A binder for this site on the DUF4250 domain-containing protein of Clostridioides difficile faces a mixed chemical problem. A helical stretch of isoleucines and valines lies beside lysine, glutamine and glutamate side chains, which are costly to bury without polar partners.

The target sequence was: MDRYTFDNLPIKEQIQYINNKLLEGNTLTNTCKDIGIGRTTIRNRFKQHGYEFNPTKKLYISIIEVVELESSSKVVRATLAMTIL

The starting nanobody was: EVQLVESGGGLVQAGGSLRLFCAASGFTSSNSPTAWLRQAPGKRREWVALIWDDGKLSYADSVKDRFTISRDNAKNTVSLQMNSLKPEDTAIYFCARRLPGYRYLWGQGTQVTVSS

This is the structural model for those sequences.
Amino acid sequence: MDRYTFDNLPIKEQIQYINNKLLEGNTLTNTCKDIGIGRTTIRNRFKQHGYEFNPTKKLYISIIEVVELESSSKVVRATLAMTIL
Amino acid sequence: EVQLVESGGGLVQAGGSLRLFCAASGFTSSNSPTAWLRQAPGKRREWVALIWDDGKLSYADSVKDRFTISRDNAKNTVSLQMNSLKPEDTAIYFCARRLPGYRYLWGQGTQVTVSS
């Protein structure tokens, strides 16, 4: 996909395109090179929309998705931390 | 232990302003990414605003230019200034802070009600 076409996609479609390339086994570096966009530009653009690269899942994931999928995050905060100390 | 407590919610008339606070305690780092989320009755939780570890700011389109997120490292707090409030801003507001391992901790939330 060329740079102009990519830049004119809605942001969620840009993120989906990058994530699909990563899932196919492409590196972020090669994917960005093929589009003609910098990795820092991608990172900053996606951060502006609440997405960041998750190194465990190796994909760009929104904070909302992480919070919804990590239901146990509430359970860890007060009670378990106090007990463990 | 790590704990987040949201405060500053309340009842306000449309067009009014309100300031929310997210206080973090029990951890030494003050620069972890912190977000404000909200959930209205019968709706999915949505992202509102985010302050990143490098200080960059992000806003949902629905609140851009009306809401301002800021961080006070000395007090280990993140705040959300909400101006020009609308009835559709009515929701429980949560703050969420990134923990190691890309997990997030959130508080109990604070109710914001905007009357017409």

Every structure and every effect on binding described here was computed, not measured. Numbering is sequential along each chain and follows no antibody scheme, and all mutations are in the binder.

The first mutant combined R98F, R103Y and L105F in CDR3. R98 and R103 had formed salt bridges with target E52 and E70, respectively, and L105 had rested on target R77. Predicted affinity fell, and the starting design stayed. No reliable pose emerged, but removing two charge pairs was a plausible cause.

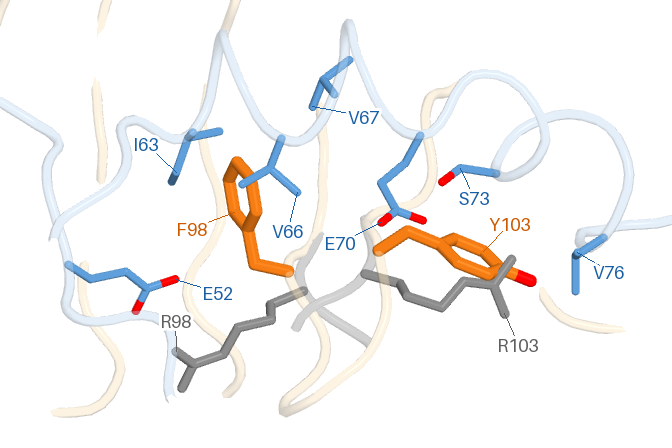
R103Y and R98F are overlaid on the earlier pose near target E52 and E70, with old side chains gray, new ones orange and target residues blue. These views use one predicted model apiece and draw its polar contacts as dashes; only those that persist from model to model count as bonds in the text.

L57I changed a CDR2 residue with no steady target contact. This form was predicted to grip about as tightly and was not kept. Isoleucine found no lasting partner either.

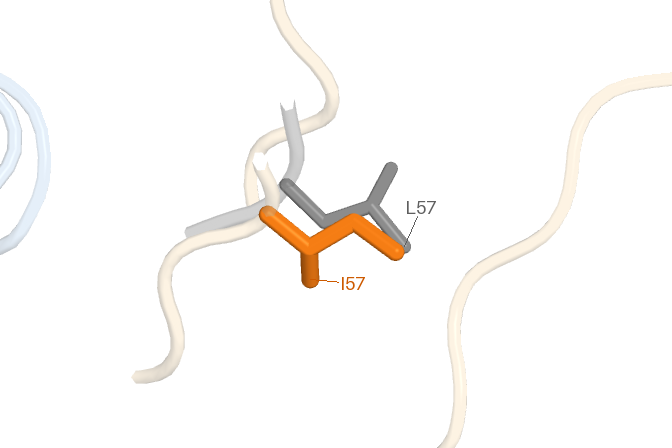
L57I, with no target residue close enough to draw.

Next came P33L, K56L, L57I and Y102H. P33 and L57 had lacked steady contacts, K56 had grazed target N44, and Y102 had lain against target E52 and P55. Modelled binding was enhanced, making this the best design so far. In a shifted pose, L33 brushed target I63, L56 packed against target K47, the I57 backbone hydrogen-bonded to target Q48, and H102 retained target P55. Leucine may have relieved repulsion between two lysines, though no mutation could be credited alone.

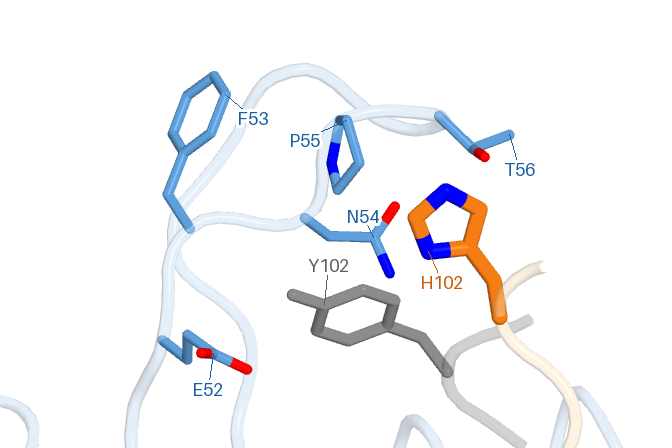
Y102H beside target E52 and P55.

P100T replaced a CDR3 proline that had no lasting contact. Computed affinity dropped. Threonine made no steady contact either, yet the pose moved, so the rigid proline may have been shaping the loop.

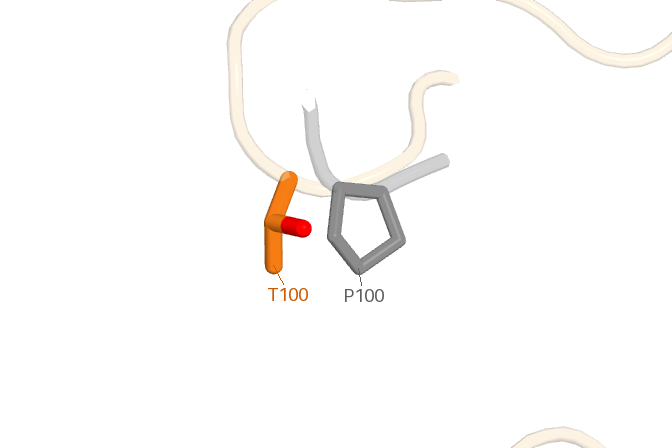
P100T, with no target residue within drawing range.

L33P, L56K and I57L restored three starting residues, alongside H102F. The outgoing residues had touched target I63 (lightly), K47, Q48 and P55, respectively. This form was predicted to grip far less tightly. It had no dependable pose, and the cost of the reversions could not be separated from that of phenylalanine.

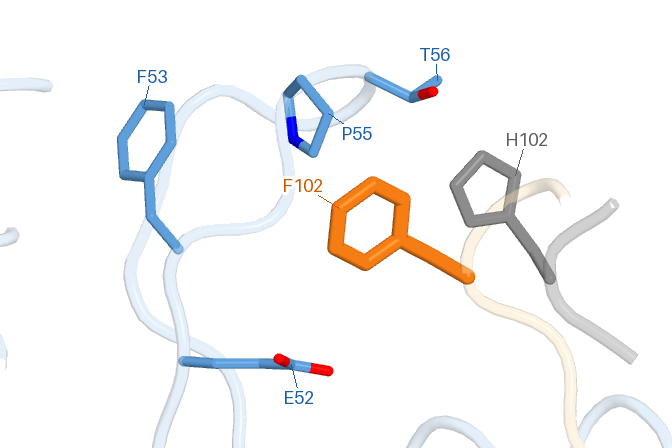
H102F near target E52, F53 and P55.

L33P was then paired with R103H and Y104S. L33 and R103 had grazed target I63 and V75, while Y104 had covered target V66, V67 and E70. Binding was expected to be greatly reduced. The pose was uncertain, but serine is probably too small and polar to cover two valines.

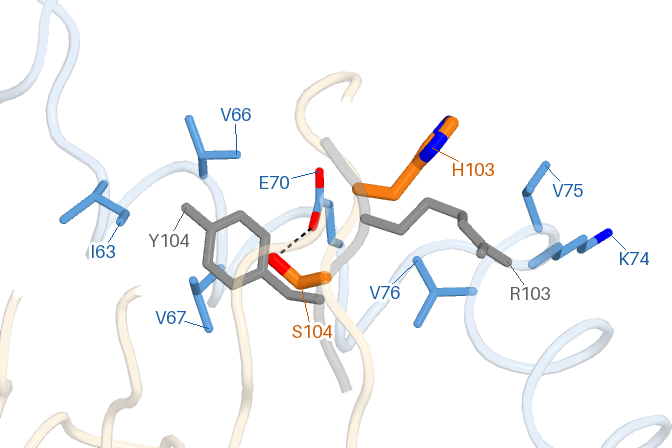
Y104S and R103H near target V66, V67, E70 and V75.

Another mutant carried W52Q, S58Q, Y59I and Y104M. W52 had packed against target K47, E52 and I63, and S58 had hydrogen-bonded to the target K47 backbone. Y59 had brushed target Q48, and Y104 had covered target V66, V67 and E70. Predicted affinity fell. In the shifted pose, both glutamines only skimmed the target, I59 had no steady contact, and M104 kept just target E70. A new salt bridge from binder D53 to target K47 apparently could not repay the lost packing.

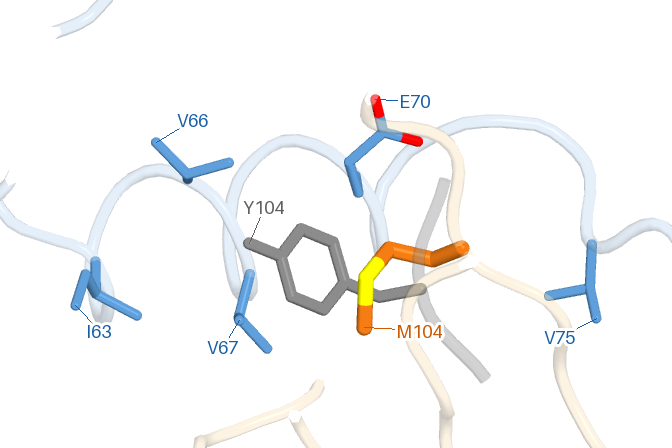
Y104M beside target V66, V67 and E70.

S58Y alone replaced the serine that bonded to the target K47 backbone and leaned on target Q48. This form gripped less tightly in the prediction. Tyrosine lay against target Q48, H49 and I64, but the hydrogen bond vanished and the pose moved. A short side chain probably places its hydroxyl better here.

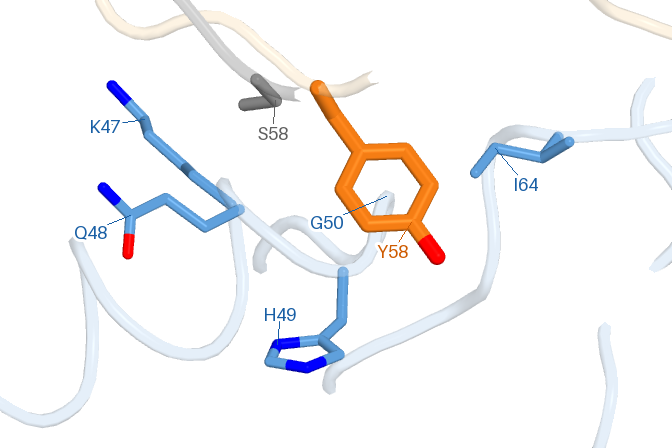
S58Y among target K47, Q48, H49 and I64.

L50I altered a CDR2 leucine resting on target I63. Modelled binding was greatly enhanced, and this became the best design so far. I50 still met target I63, while binder W47 gained target I64 and binder W52 gained target G50. Binder Y104 traded packing on target E70 for a hydrogen bond to target E52. Branching closer to the backbone may have let the surrounding aromatics settle better.

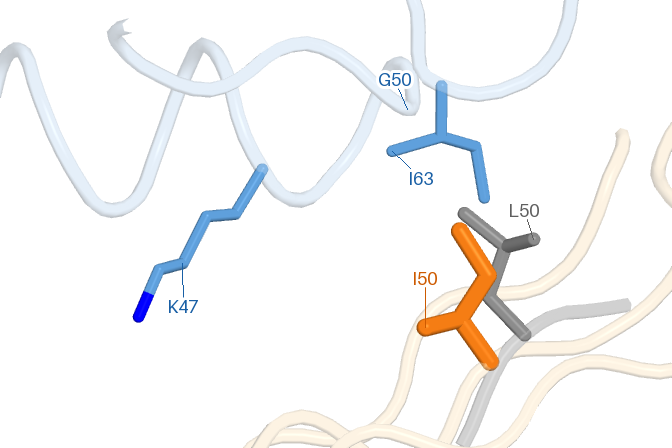
L50I near target K47, G50 and I63.

W52L, S58H and R98K followed. W52 had spanned target K47, G50, E52 and I63, S58 had bonded to the target backbone, and R98 had paired with target E52. Computed affinity fell sharply, leaving no trustworthy pose. Lysine preserved the charge, so changes in shape or hydrogen bonding were likelier causes.

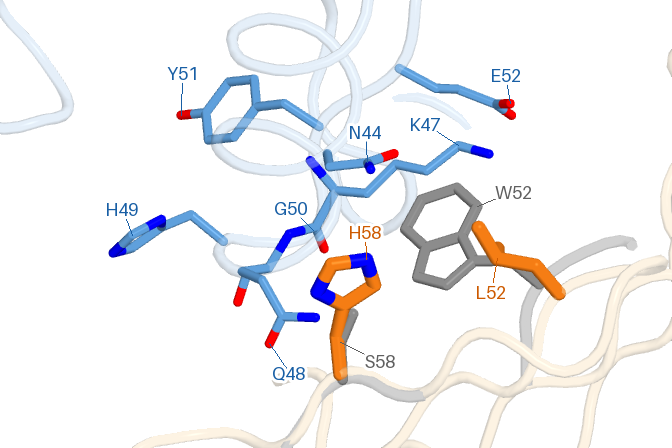
W52L and S58H overlaid on the earlier pose, near target K47, Q48 and E52.

S29D and S32A, at CDR1 positions without steady contacts, accompanied L56E and I57L. L56 had lain against target N44 and K47, and the I57 backbone had bonded to target Q48. This form was predicted to hold less tightly. E56 made a salt bridge with target K47, but L57 lost the backbone bond. The charge pair, competing with water, may have been worth less than the contacts surrendered.

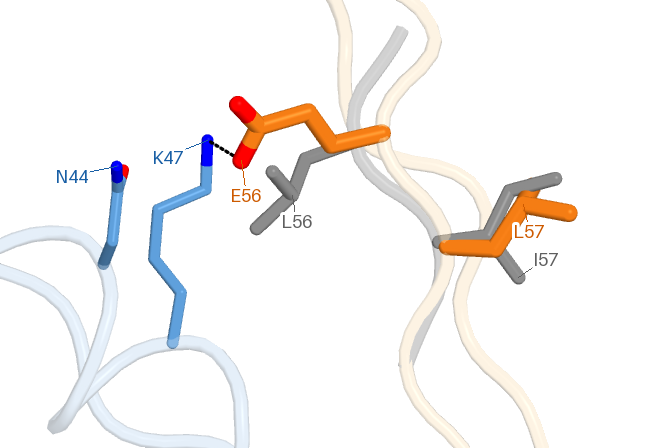
L56E and I57L near target N44 and K47, with the old binder overlaid on the new pose.

The next mutant combined Y59R, R98T and Y104N. Y59 had grazed target Q48, R98 and Y104 had both bonded to target E52, and Y104 had also engaged target I63, V66, V67 and E70. Predicted binding was much reduced. No pose was convincing, but losing both glutamate partners and an aromatic cover could explain the drop.

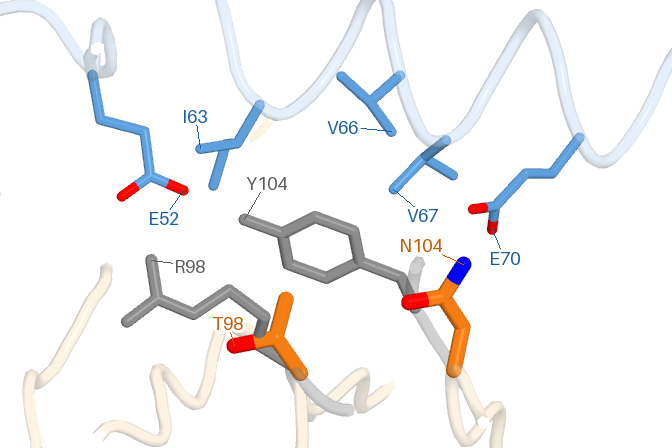
Y104N and R98T overlaid on the earlier pose, near target E52, I63 and V67.

N31D added a negative charge at a CDR1 position lacking steady contact. Computed affinity held about level, and the mutation was set aside. Aspartate likewise found no partner.

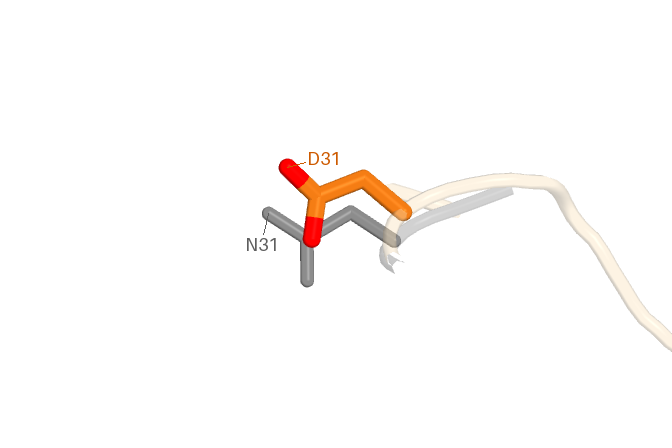
N31D, with no target residue near enough to show.

I50N, D53N and R103Y came together. I50 had packed against target I63, D53 had brushed target K47, and R103 had rested on target E70. The modelled grip was far weaker, with no reliable pose. Placing polar asparagine against an isoleucine was one plausible penalty.

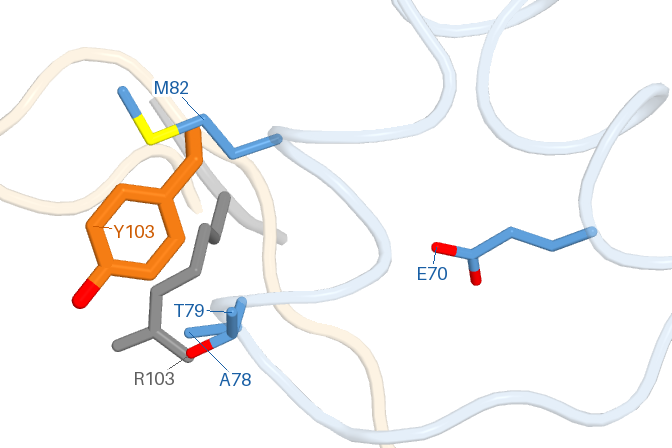
R103Y near target E70, A78, T79 and M82.

I50L, W52M and L56K changed three CDR2 residues that together had covered target N44, K47, G50, E52 and I63. Binding was expected to be greatly reduced. The new contacts were uncertain, but undoing L50I probably hurt, perhaps compounded by the missing ring and a positive charge beside target K47.

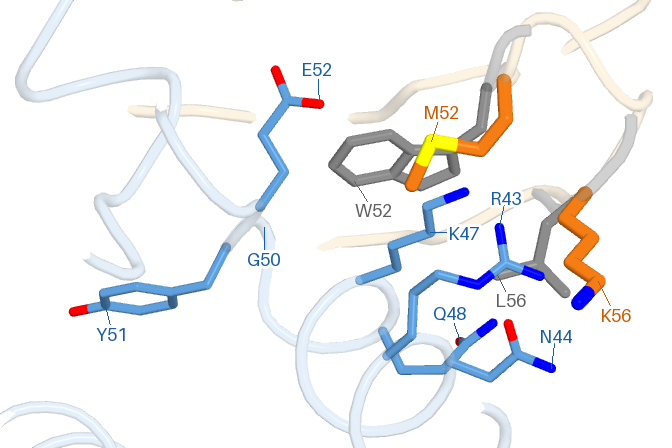
W52M and L56K overlaid on the earlier pose, near target N44, K47 and E52.

I50L was also tried with L56Q and I57L. I50 had met target I63, L56 target N44 and K47, and I57 target Q48. Predicted affinity fell steeply. L50 kept its partner and Q56 bonded to the target N44 backbone, but L57 had no steady contact. Binder Y104 lost target I63 and its hydrogen bonds to target E52 and E70, suggesting that CDR2 packing influences how CDR3 sits.

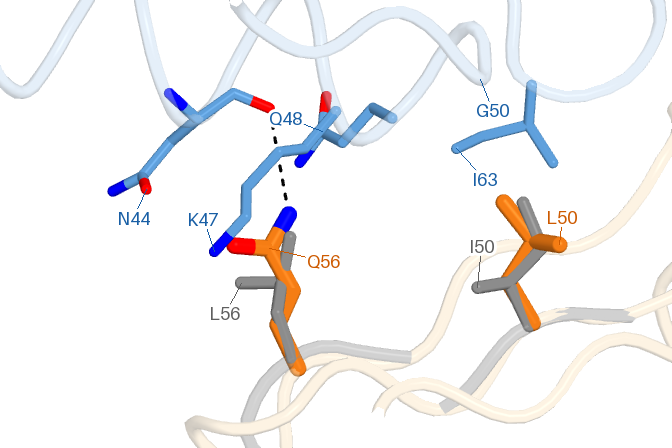
L56Q and I50L near target N44, K47 and I63, with the old binder overlaid on the new pose.

D53Y, S58K and Y104H replaced, respectively, a light contact with target K47, a hydrogen bond to its backbone, and the tyrosine spanning target E52 and the hydrophobic helix. This form was predicted to grip far more loosely. Without a dependable pose, lysine crowding the serine's site and histidine covering less helix remained conjectures.

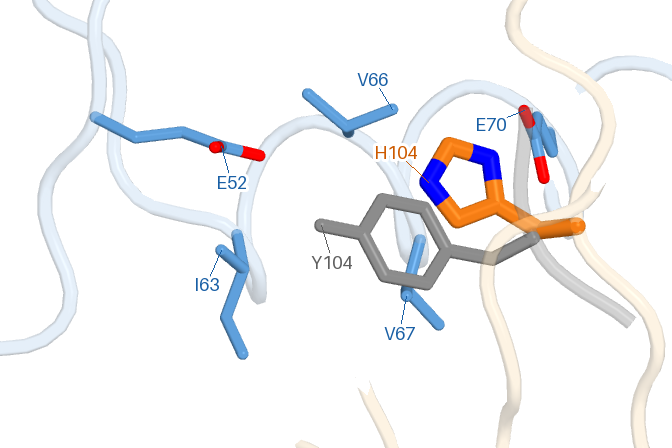
Y104H overlaid on the earlier pose, near target E52, I63, V66 and V67.

L33G, L56R and R98H followed. L33 had grazed target E52, R98 had formed a salt bridge with it, and L56 had lain against target N44 and K47. Computed binding was sharply reduced, and the pose was unresolved. Histidine, short and mostly neutral, probably could not sustain the bridge, while R56 may have repelled target K47.

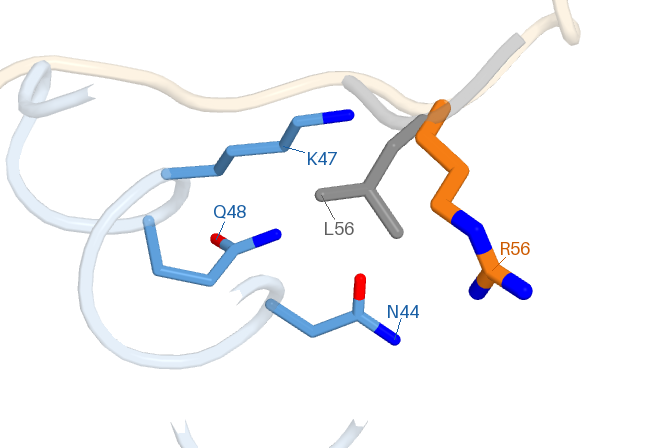
L56R overlaid on the earlier pose, near target N44, K47 and Q48.

N31D, L99N and G101A changed three residues without steady target contacts. Predicted affinity rose, and all three were kept. None of the new residues made a lasting contact. Binder Y104 regained packing on target E70 but lost its bond to target E52, and binder W47 lost target I64. These contacts did not explain the gain. Since N31D alone had been neutral, an effect on CDR3 shape was plausible.

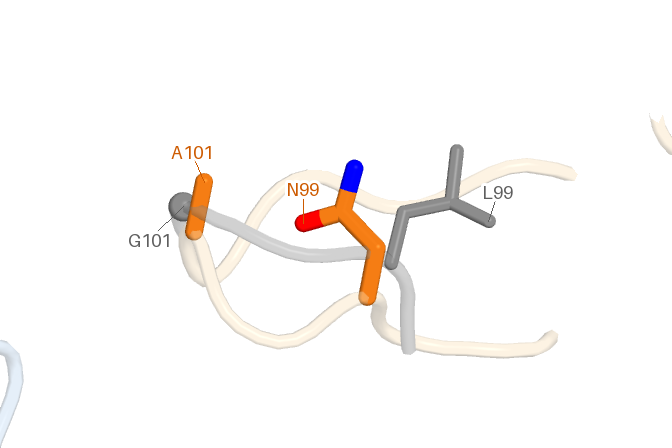
L99N and G101A, with no target residue close enough to draw.

That mutant was the best design overall, with a confidently modelled interface and far better predicted binding than the start. It carried N31D, P33L, L50I, K56L, L57I, L99N, G101A and Y102H.

Its sequence was: EVQLVESGGGLVQAGGSLRLFCAASGFTSSDSLTAWLRQAPGKRREWVAIIWDDGLISYADSVKDRFTISRDNAKNTVSLQMNSLKPEDTAIYFCARRNPAHRYLWGQGTQVTVSS

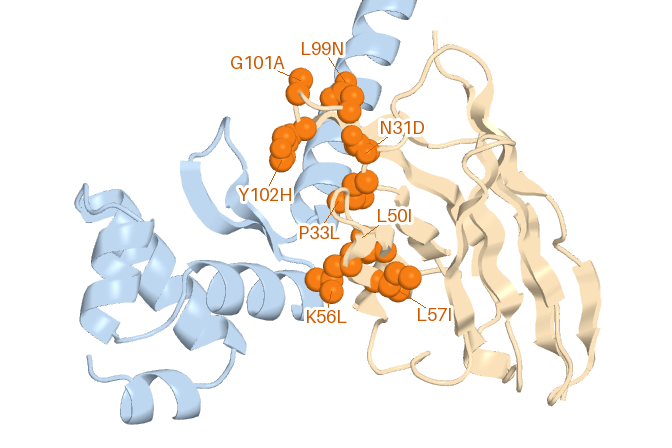
The final complex, with the target pale blue, the binder pale orange and side chains that differ from the start as orange spheres.

The predictions favor hydrophobic cover for target I63, I64, V66 and V67, supplied by binder I50 and Y104 with framework L37, R45, W47 and W106. Isoleucine over leucine at position 50 was the clearest single gain. Around target K47, they favor a broad aromatic at binder position 52, the D54 salt bridge, leucine at 56 alongside I57, and a small hydrogen-bonding serine at 58. Binder R98 supplies the countercharge for target E52.

They disfavor bulk at binder position 58 and threonine in place of P100. Less certainly, because these mutations came in groups, they argue against charged or polar residues at 56, a polar residue at 50, replacing R98, and shrinking W52 or Y104.